One acidic residue sits at the heart of this binding site: a glutamate on a target helix, met by a whole run of backbone hydrogen bonds from a single binder loop. The target is the PTS system IIA component from Lactobacillales, part of the machinery bacteria use to take up sugars, and the binder is a nanobody. Every gain, loss or tie described here is a computed estimate, as are the structures; nothing was measured.

Target sequence: MDGLELTAFNIISTVGTAKSKVMESMDYARKGKFKEAEQLINEANESLRAGEKEHFTVITQEAKEKNVELTLLFMHAEDQLMTTVVLRDVANELLEMNKNFYELKNLVEELAGK

Starting nanobody sequence: QVQLQESGGGLVQAGGSLRLSCAASGRASSLFAVGWFRQAPGKEREFVAAIGLRLGGTKYVDSVKGRFTISRDNSKNTVYLEMNSLKPEDTAVYYCGATENGVKFRDLLDDADYWGQGTQVTVSS

Modelled complex:
């Protein structure tokens, strides 16, 4: 397994872990369990840092040497990394929206006398 | 982690006023809601007031409505309870409690993640 194939497998592995945690975090946020959601996003961020660092290494090598050979495995690793980064950012926004939603529910209940 | 510290308690004559403070430190920005609770000798801790930290919505127990005001200073991570027209039955140890989770204000007593150590309020007749 050459260096780029190993890099691709490492990215896919760390991103897969991160994606699972991001998806779980959105479920917790929807249920009002914001502490658990934030913890899962933080864990996902740690997994993503490793993948992002390996991705940056490949980008830097291509910029200097123009010798990065694209494979389907590497392209898959790239699209999984990029889509999971976007999903993490969306999960953070949904967390903030759910926090506002839960307080809005409290305000509505207070206005209704509940 | 979040740490809560109450202050502002003391002895006051009936009809007087006090302002309690609940200072939050640590990851205070993660808090969803803060409440004030009180425990008189021989009684269970009871809800007094709560404030939501996103929109500033408030809830009070009926016995303090119109007399107590809960508020927040976002720049200082501090929640206040302004207590006016104090009565001897308001005598208690006052605690602040807080949660990071989306809960109903009425459930905050059971669902608070963090508690302060309490501050004594004594109202003499």

Both chains are numbered sequentially as shown, so nanobody numbers may differ from antibody schemes. The central glutamate is target Glu103. Around it lie more acids (Glu38, Glu96, Glu109, Glu110), a few lysines, and the aromatic Phe34 and Tyr102. Each mutant below is compared with the best design so far, which at first is the starting nanobody.

Begin in CDR2. Binder Arg54 forms a salt bridge with target Glu96, lies against Lys99 despite the like charge, and hydrogen-bonds to Asn100, while its backbone bonds to Glu103. Binder Leu55 also offers Glu103 a backbone bond and rests on Glu103 and Leu104. Give a verdict on Arg54→Ser + Leu55→Ile: predicted tighter, looser, or same binding?

Same, or close to it, in the prediction, so neither mutation is kept. Ser54 loses the salt bridge but holds the other attractive contacts, and Ile55 reaches further, to Asn100 and Leu107. Perhaps the added nonpolar contact offsets the lost charge pair.

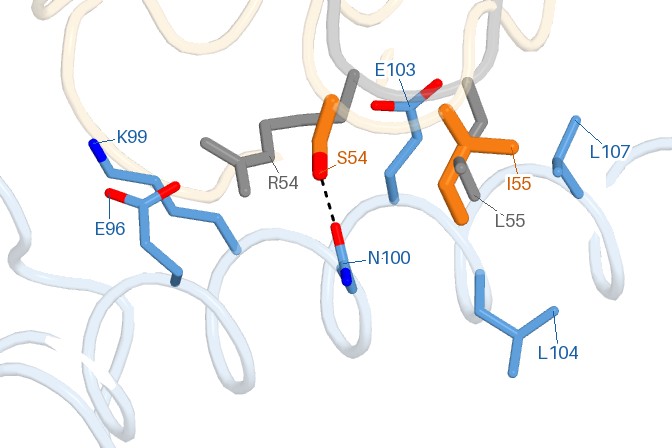
Arg54→Ser and Leu55→Ile, old side chains in gray and new ones in orange, near target residues Glu96, Lys99, Asn100, Glu103, Leu104 and Leu107 in blue. In every panel, a dashed line is a polar contact in that particular model; the text counts only contacts that most of the models share.

Next, three positions whose side chains do little. Binder Ser30 is only just within reach of target Glu38, Gly52 only just within reach of Glu103, and Leu53 bonds to Glu103 through its backbone. Would the Ser30→Thr + Gly52→Glu + Leu53→Asn mutant be predicted to bind the target weaker than the best design so far, or stronger?

Weaker, most likely, and by a wide margin in the prediction. The model finds no placement it trusts, so there are no new contacts to read. One plausible reason is that Glu52 brings a negative charge close to Glu103, though the three mutations cannot be separated.

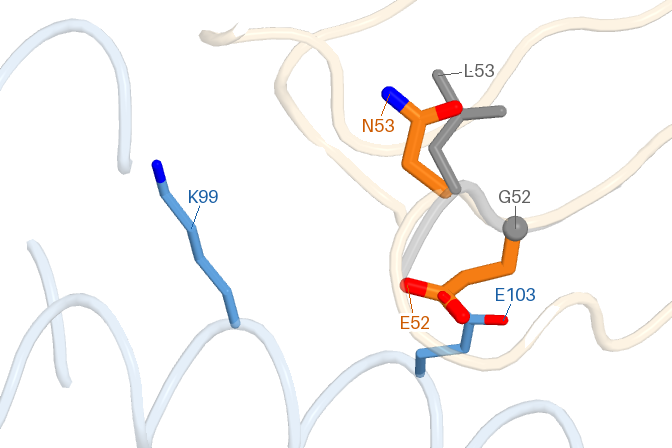
Gly52→Glu and Leu53→Asn laid onto the earlier design's pose, with target Lys99 and Glu103.

Binder Arg27, in CDR1, makes a salt bridge with target Glu38. In CDR3, Asn101 lies against Lys33, and its side chain hydrogen-bonds to the backbone of Phe34 and Lys35. Could you be kind and say whether, after Arg27→Tyr + Asn101→Ser, the binder is predicted to attach to the target better than before?

No, it attaches far less well, according to the prediction. The modelled complex is too uncertain to show what replaces the old contacts. Tyrosine has no positive charge to offer Glu38, which may be part of the trouble; the share owed to Ser101 is unknown.

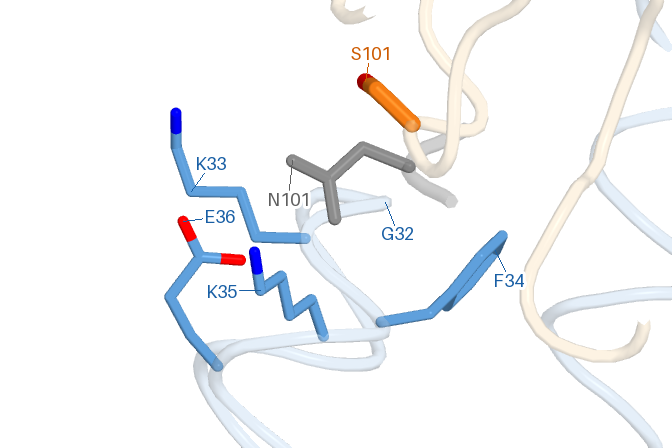
Asn101→Ser beside target residues Gly32, Lys33, Phe34, Lys35 and Glu36.

Binder Phe32 touches target Phe34, Tyr102 and Glu103. Lys59 lies along Glu110 and forms a salt bridge with it, and Asn101 holds the backbone bonds just described. Would Phe32→Tyr + Lys59→Tyr + Asn101→Ile be a predicted step backward for this binder?

Yes, predicted binding worsens greatly. Once more the model gives no dependable arrangement. Isoleucine's side chain cannot form the hydrogen bonds that Asn101 makes, a likely cost, but any of the three could be doing the damage.

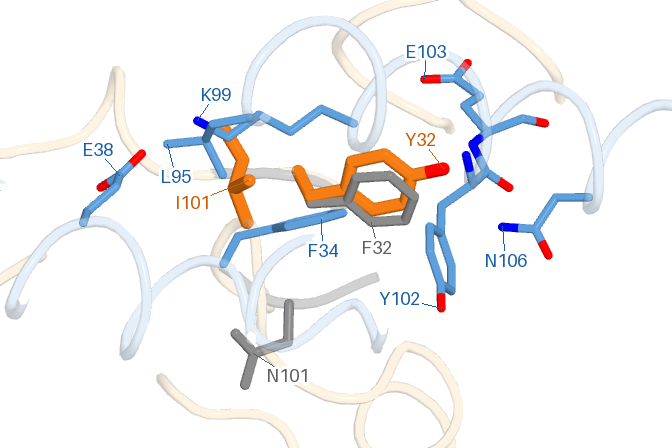
Phe32→Tyr and Asn101→Ile laid onto the earlier design's pose, with target residues including Phe34, Lys99, Tyr102 and Glu103.

Binder Gly102 pairs backbone to backbone with target Gly32, and Lys104 forms a salt bridge with Glu109 and lies against it. Phe32 is still in its aromatic patch. Give a verdict on Phe32→Leu + Gly102→Asn + Lys104→Ser: predicted tighter, looser, or same binding?

Much looser, as predicted. This time the contacts are readable. Leu32 keeps Phe34 and gains Lys99 but loses Tyr102 and Glu103. Asn102 keeps the backbone pairing and adds contacts with Gly32, Phe34 and Tyr102, plus a hydrogen bond to Asn106. Ser104 has lost Glu109 altogether. The new contacts at 102 seemingly do not repay the losses, which include a charge pair.

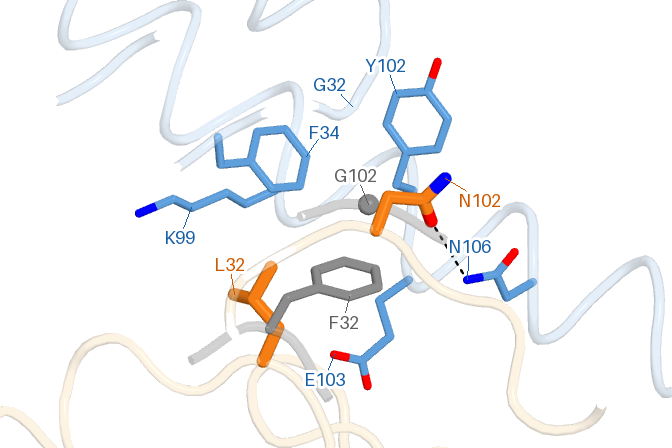
Phe32→Leu and Gly102→Asn near target residues Gly32, Phe34, Lys99, Tyr102, Glu103 and Asn106.

Stay with Gly102 and its backbone pairing to target Gly32, and add binder Tyr114, which only grazes Lys35. Would the Gly102→Leu + Tyr114→Val mutant be predicted to bind the target weaker than the best design so far, or stronger?

Weaker, most likely, and the predicted drop is large. No trustworthy pose emerges. Leucine is far bulkier than glycine and may crowd the close approach to Gly32, although Val114 changes at the same time.

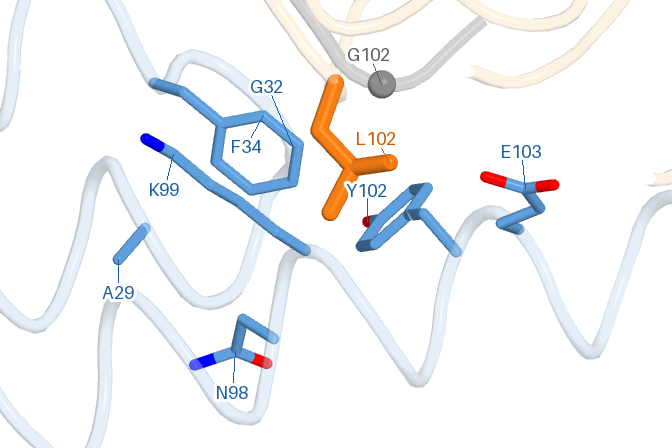
Gly102→Leu laid onto the earlier design's pose, with target residues including Gly32, Phe34 and Tyr102.

Binder Leu53 meets the target only through its backbone bond to Glu103, and Lys104 has its salt bridge and packing with Glu109. Could you be kind and say whether, after Leu53→Gln + Lys104→Arg, the binder is predicted to attach to the target better than before?

Yes, it attaches better in the prediction, and both mutations are carried forward. Gln53 keeps the backbone bond, Arg104 keeps the salt bridge though not the packing, and the backbone of Phe105 now bonds to Asn106. These contacts explain the gain only in part, and it cannot be divided between the two mutations.

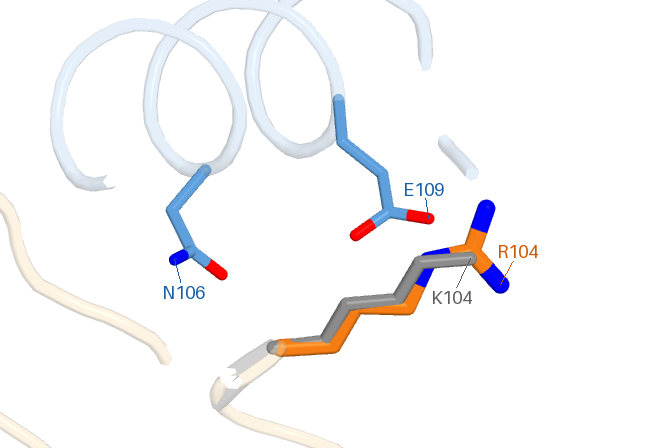
Lys104→Arg beside target Asn106 and Glu109.

The best design so far now has Gln53 and Arg104. Its Phe32 still touches target Phe34, Tyr102 and Glu103, and its Gly102 still pairs with Gly32. Would Phe32→Leu + Gly102→Ile be a predicted step backward for this binder?

Yes, predicted binding worsens greatly, and the modelled interface cannot be relied on. Leucine lacks the aromatic ring that suits Phe34 and Tyr102, a possible cause, while the bulk of Ile102 is another suspect.

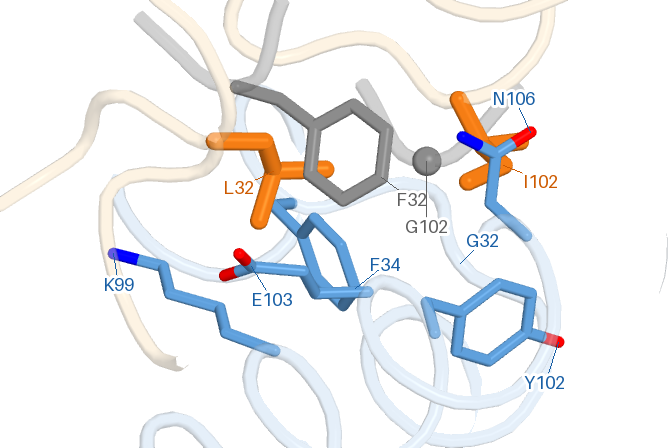
Phe32→Leu and Gly102→Ile near target residues Gly32, Phe34, Lys99, Tyr102, Glu103 and Asn106.

Binder Gly52 lies at the edge of target Glu103, and Phe105 both packs against Asn106 and bonds to it through its backbone. Give a verdict on Gly52→Leu + Phe105→Tyr: predicted tighter, looser, or same binding?

Looser, in the prediction. Leu52 now presses on Glu103 and Asn106, and Tyr105 keeps its old contacts and adds Glu110. But Gln53 loses its backbone bond to Glu103, and Leu55 loses contact with Leu107. A greasy side chain against a charged and a polar one is probably a poor trade.

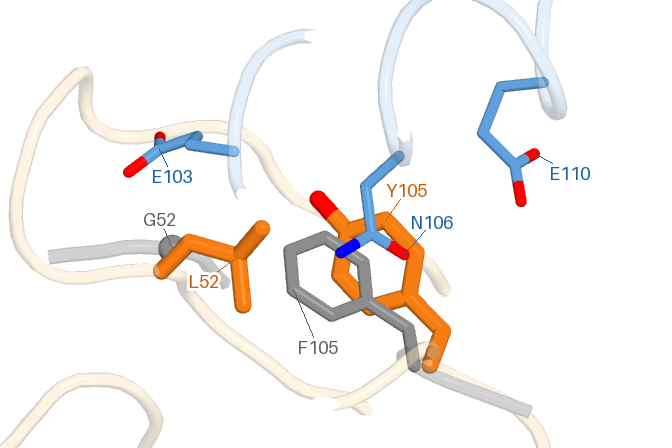
Gly52→Leu and Phe105→Tyr with target Glu103, Asn106 and Glu110.

Three familiar positions now change together: binder Gly52 near target Glu103, Asn101 with its bonds to the backbone of Phe34 and Lys35, and Gly102 paired with Gly32. Would the Gly52→His + Asn101→Trp + Gly102→Thr mutant be predicted to bind the target weaker than the best design so far, or stronger?

Weaker, most likely, and predicted to be far weaker. The model cannot settle the complex, so no contacts can be compared. All three new side chains are larger than the old ones, and crowding is a fair guess.

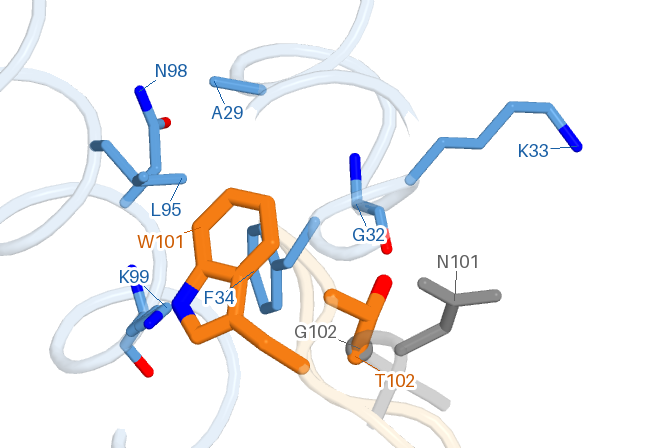
Asn101→Trp and Gly102→Thr laid onto the earlier design's pose, with target residues including Gly32, Lys33 and Phe34.

Binder Arg104 holds target Glu109 by a salt bridge, next to Gly102 and its pairing with Gly32. Could you be kind and say whether, after Gly102→Gln + Arg104→Trp, the binder is predicted to attach to the target better than before?

No, it is predicted to attach less well. Gln102 keeps the pairing, touches Gly32, Phe34 and Tyr102, and hydrogen-bonds to Asn106. Trp104 spreads over Lys105, Asn106 and Glu109, while Phe105 loses both its contacts with Asn106. Tryptophan cannot replace the charge pairing with Glu109, which may outweigh the added surface.

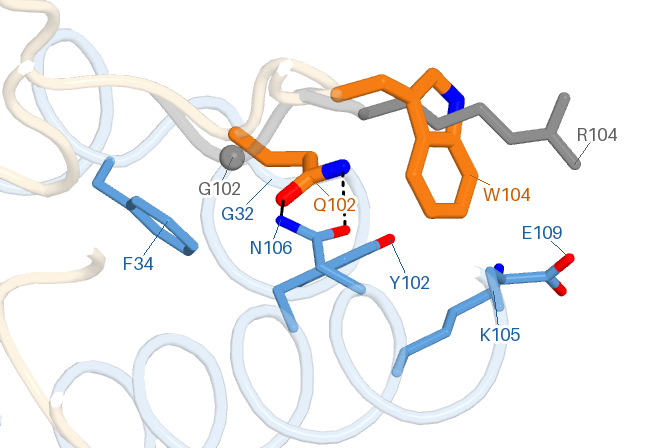
Gly102→Gln and Arg104→Trp with target residues Gly32, Phe34, Tyr102, Lys105, Asn106 and Glu109.

Binder Gly52 is at the edge of target Glu103, and Arg104 forms its salt bridge with Glu109. Would Gly52→Leu + Arg104→Gly be a predicted step backward for this binder?

Yes, predicted binding worsens. Leu52 packs on Glu103 and Asn106, but Gly104 leaves Glu109 without a partner. Leu55 also loses Leu107, and Phe105 its backbone bond to Asn106. The missing salt bridge is a likely contributor, with Leu52 not excluded.

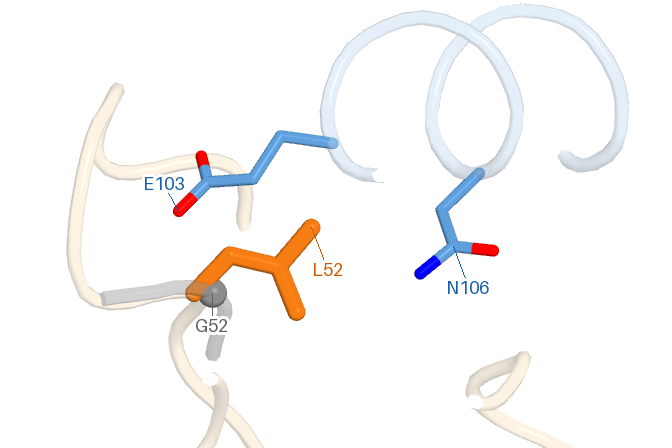
Gly52→Leu against target Glu103 and Asn106.

Binder Arg27 pairs with target Glu38, Gln53 gives Glu103 a backbone bond, and Gly102 pairs with Gly32. Give a verdict on Arg27→His + Gln53→Lys + Gly102→Met: predicted tighter, looser, or same binding?

Much looser, by the prediction. His27 still packs on Glu38 and hydrogen-bonds to it, but the salt bridge is gone. Lys53 loses its backbone bond, and Met102 keeps the pairing while covering Gly32, Phe34 and Tyr102. Phe105 lets go of Asn106. Histidine is often uncharged, so it may be a weaker partner for Glu38, but three mutations share the blame.

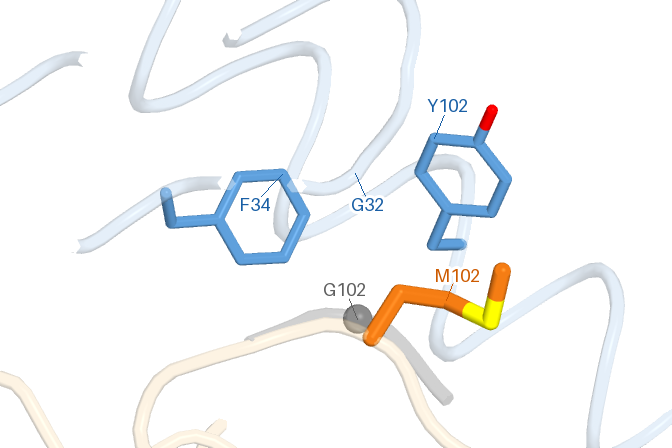
Gly102→Met against target Gly32, Phe34 and Tyr102.

In the best design so far, binder Leu55 bonds to target Glu103 through its backbone and packs on Glu103 and Leu107. Asn101 keeps its contacts with Lys33, Phe34 and Lys35, and Arg104 its salt bridge with Glu109. Would the Leu55→Val + Asn101→Asp + Arg104→Thr mutant be predicted to bind the target weaker than the best design so far, or stronger?

Weaker, most likely, on the prediction. Val55 swaps Leu107 for Leu104. Asp101 reproduces every contact of Asn101 but comes near the like charge of Glu36. Thr104 hardly meets Glu109, and Phe105 loses Asn106. The lost salt bridge may matter most, but this mutant cannot prove it.

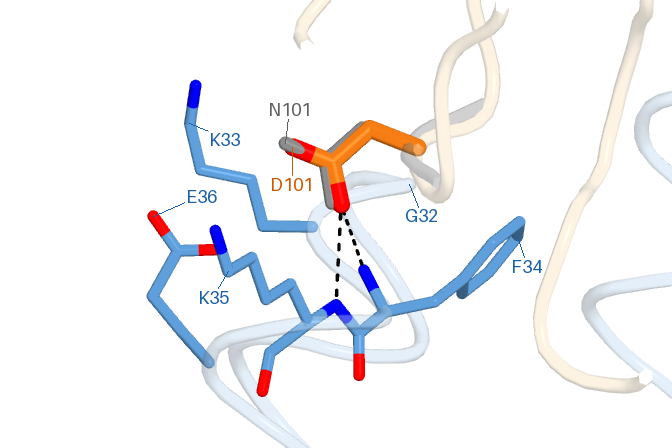
Asn101→Asp in its trial with Val55 and Thr104, near target residues Gly32, Lys33, Phe34, Lys35 and Glu36.

Now take binder Leu55 and Asn101, with the contacts just given, and Gly57, which bonds to target Glu103 through its backbone. Could you be kind and say whether, after Leu55→Phe + Gly57→Val + Asn101→Asp, the binder is predicted to attach to the target better than before?

Yes, it is predicted to attach better, and all three mutations are carried forward. Phe55 packs on Asn100 and Glu103, and Val57 gains Glu103, Asn106 and Leu107; both keep their backbone bonds. Asp101 preserves the contacts of Asn101. The extra surface covered in CDR2 is a reasonable explanation, though the credit stays shared.

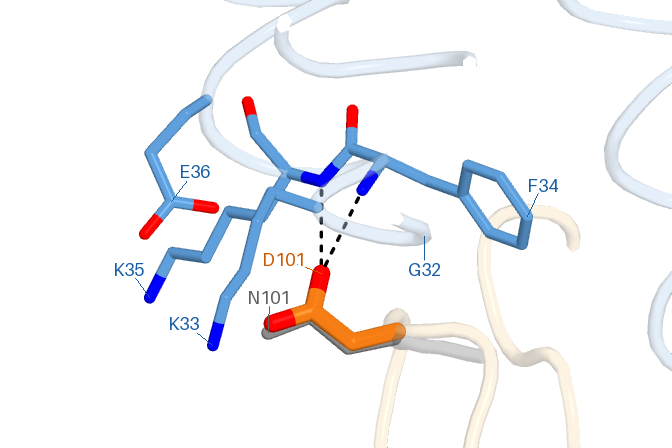
Asn101→Asp in its trial with Phe55 and Val57, near target residues Gly32, Lys33, Phe34, Lys35 and Glu36.

Binder Thr58 only brushes target Glu110, and Arg104 still has its salt bridge with Glu109. Would Thr58→Gln + Arg104→Ser be a predicted step backward for this binder?

No, more like standing still, in the prediction; the best design so far keeps Thr58 and Arg104. Gln58 does no more than Thr58 did. Ser104 replaces the salt bridge with a hydrogen bond to Glu109, so a polar partner may be enough there.

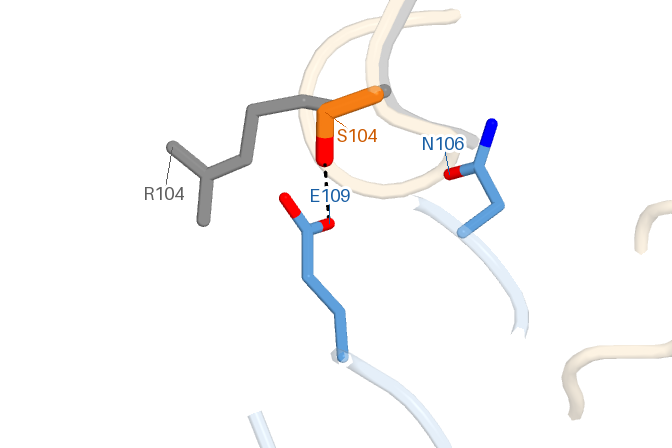
Arg104→Ser beside target Asn106 and Glu109.

Binder Glu100 packs on target Lys35 but has the like charge of Glu38 nearby, and Gly52 is by Glu103. Give a verdict on Gly52→Leu + Glu100→Arg: predicted tighter, looser, or same binding?

Looser, the prediction says. Arg100 packs on Lys35 and forms a salt bridge with Glu38, but binder Arg27 loses its own bridge to that same glutamate. Leu52 packs on Glu103 and Asn106, while Gln53 drops its backbone bond. One charge pair seems merely to have replaced another.

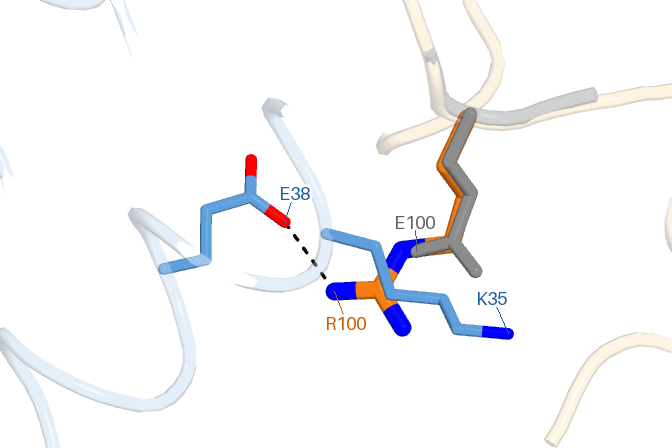
Glu100→Arg between target Lys35 and Glu38.

Binder Arg54 bridges to target Glu96, packs on Lys99 and Glu103, and bonds to Asn100 and, through its backbone, to Glu103. Asp101 bonds to the backbone of Phe34 and Lys35, and Gly52 borders Glu103. Would the Gly52→Glu + Arg54→Pro + Asp101→Glu mutant be predicted to bind the target weaker than the best design so far, or stronger?

Weaker, most likely, with a large predicted loss. The model offers no reliable pose. Glu52 places an acid near Glu103, where repulsion is likely, but the other two mutations may be just as harmful.

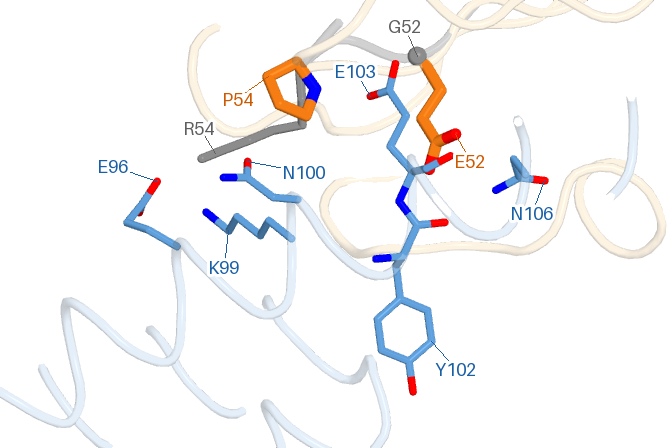
Gly52→Glu and Arg54→Pro laid onto the earlier design's pose, with target residues including Glu96, Lys99, Asn100 and Glu103.

Binder Arg54, with the contacts just listed, changes alongside Gly102, still paired with target Gly32. Could you be kind and say whether, after Arg54→Tyr + Gly102→Tyr, the binder is predicted to attach to the target better than before?

No, it is predicted to attach far less well, and the resulting contacts cannot be trusted. A large ring at 102 may not fit so close to Gly32; the effect of Tyr54 cannot be isolated.

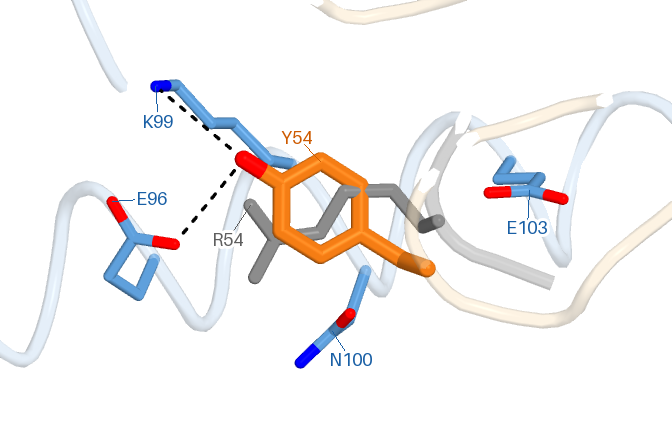
Arg54→Tyr near target residues Glu96, Lys99, Asn100 and Glu103.

The overall best is therefore the mutant that brought in Phe55, Val57 and Asp101 on top of Gln53 and Arg104. It is predicted to bind far better than the starting nanobody, with a confidently modelled interface.

Final nanobody sequence: QVQLQESGGGLVQAGGSLRLSCAASGRASSLFAVGWFRQAPGKEREFVAAIGQRFGVTKYVDSVKGRFTISRDNSKNTVYLEMNSLKPEDTAVYYCGATEDGVRFRDLLDDADYWGQGTQVTVSS

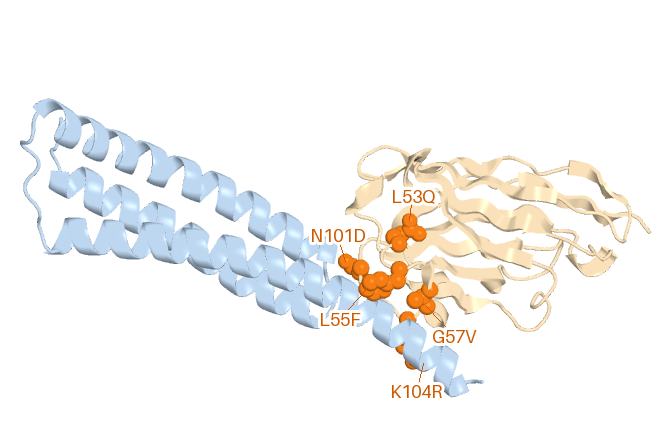
The whole final complex, target in pale blue and binder in pale orange, with the side chains that differ from the start shown as orange spheres.

What does this target want from a binder? Above all, the predictions favor positive charge facing its acids: Arg27 for Glu38, Arg54 for Glu96, Lys59 for Glu110, and Lys or Arg at 104 for Glu109. The need is not absolute. Serine at 104 or 54 came out about even in one mutant each, though serine at 104 also appeared in a much weaker one.

They also favor a CDR2 loop that lays its backbone along Glu103. Phe55 and Val57 add side-chain contact there, but they arrived together with Asp101, so their separate worth is unknown. Gln53 serves through its backbone, and its side chain makes no listed contact.

Glycine looks best at 52 and 102. Leucine, glutamate and histidine at 52 all appeared in weaker mutants, as did all seven replacements at 102, even those that kept the pairing with Gly32. None was tested alone, so this is a strong hint rather than proof.

At 32, phenylalanine suits the patch formed by Phe34 and Tyr102; leucine and tyrosine appeared only in much weaker mutants. At 101, a short polar side chain that reaches the backbone of Phe34 and Lys35 is favored. Asparagine and aspartate both do this, whereas serine, isoleucine, tryptophan and glutamate came only with large predicted losses, always in company.

What to avoid, then, is acid beside Glu103, bulk where glycine meets the target, and the loss of any polar partner for Glu109. Added contacts alone are a poor guide: several mutants gained them and were still predicted to bind less well.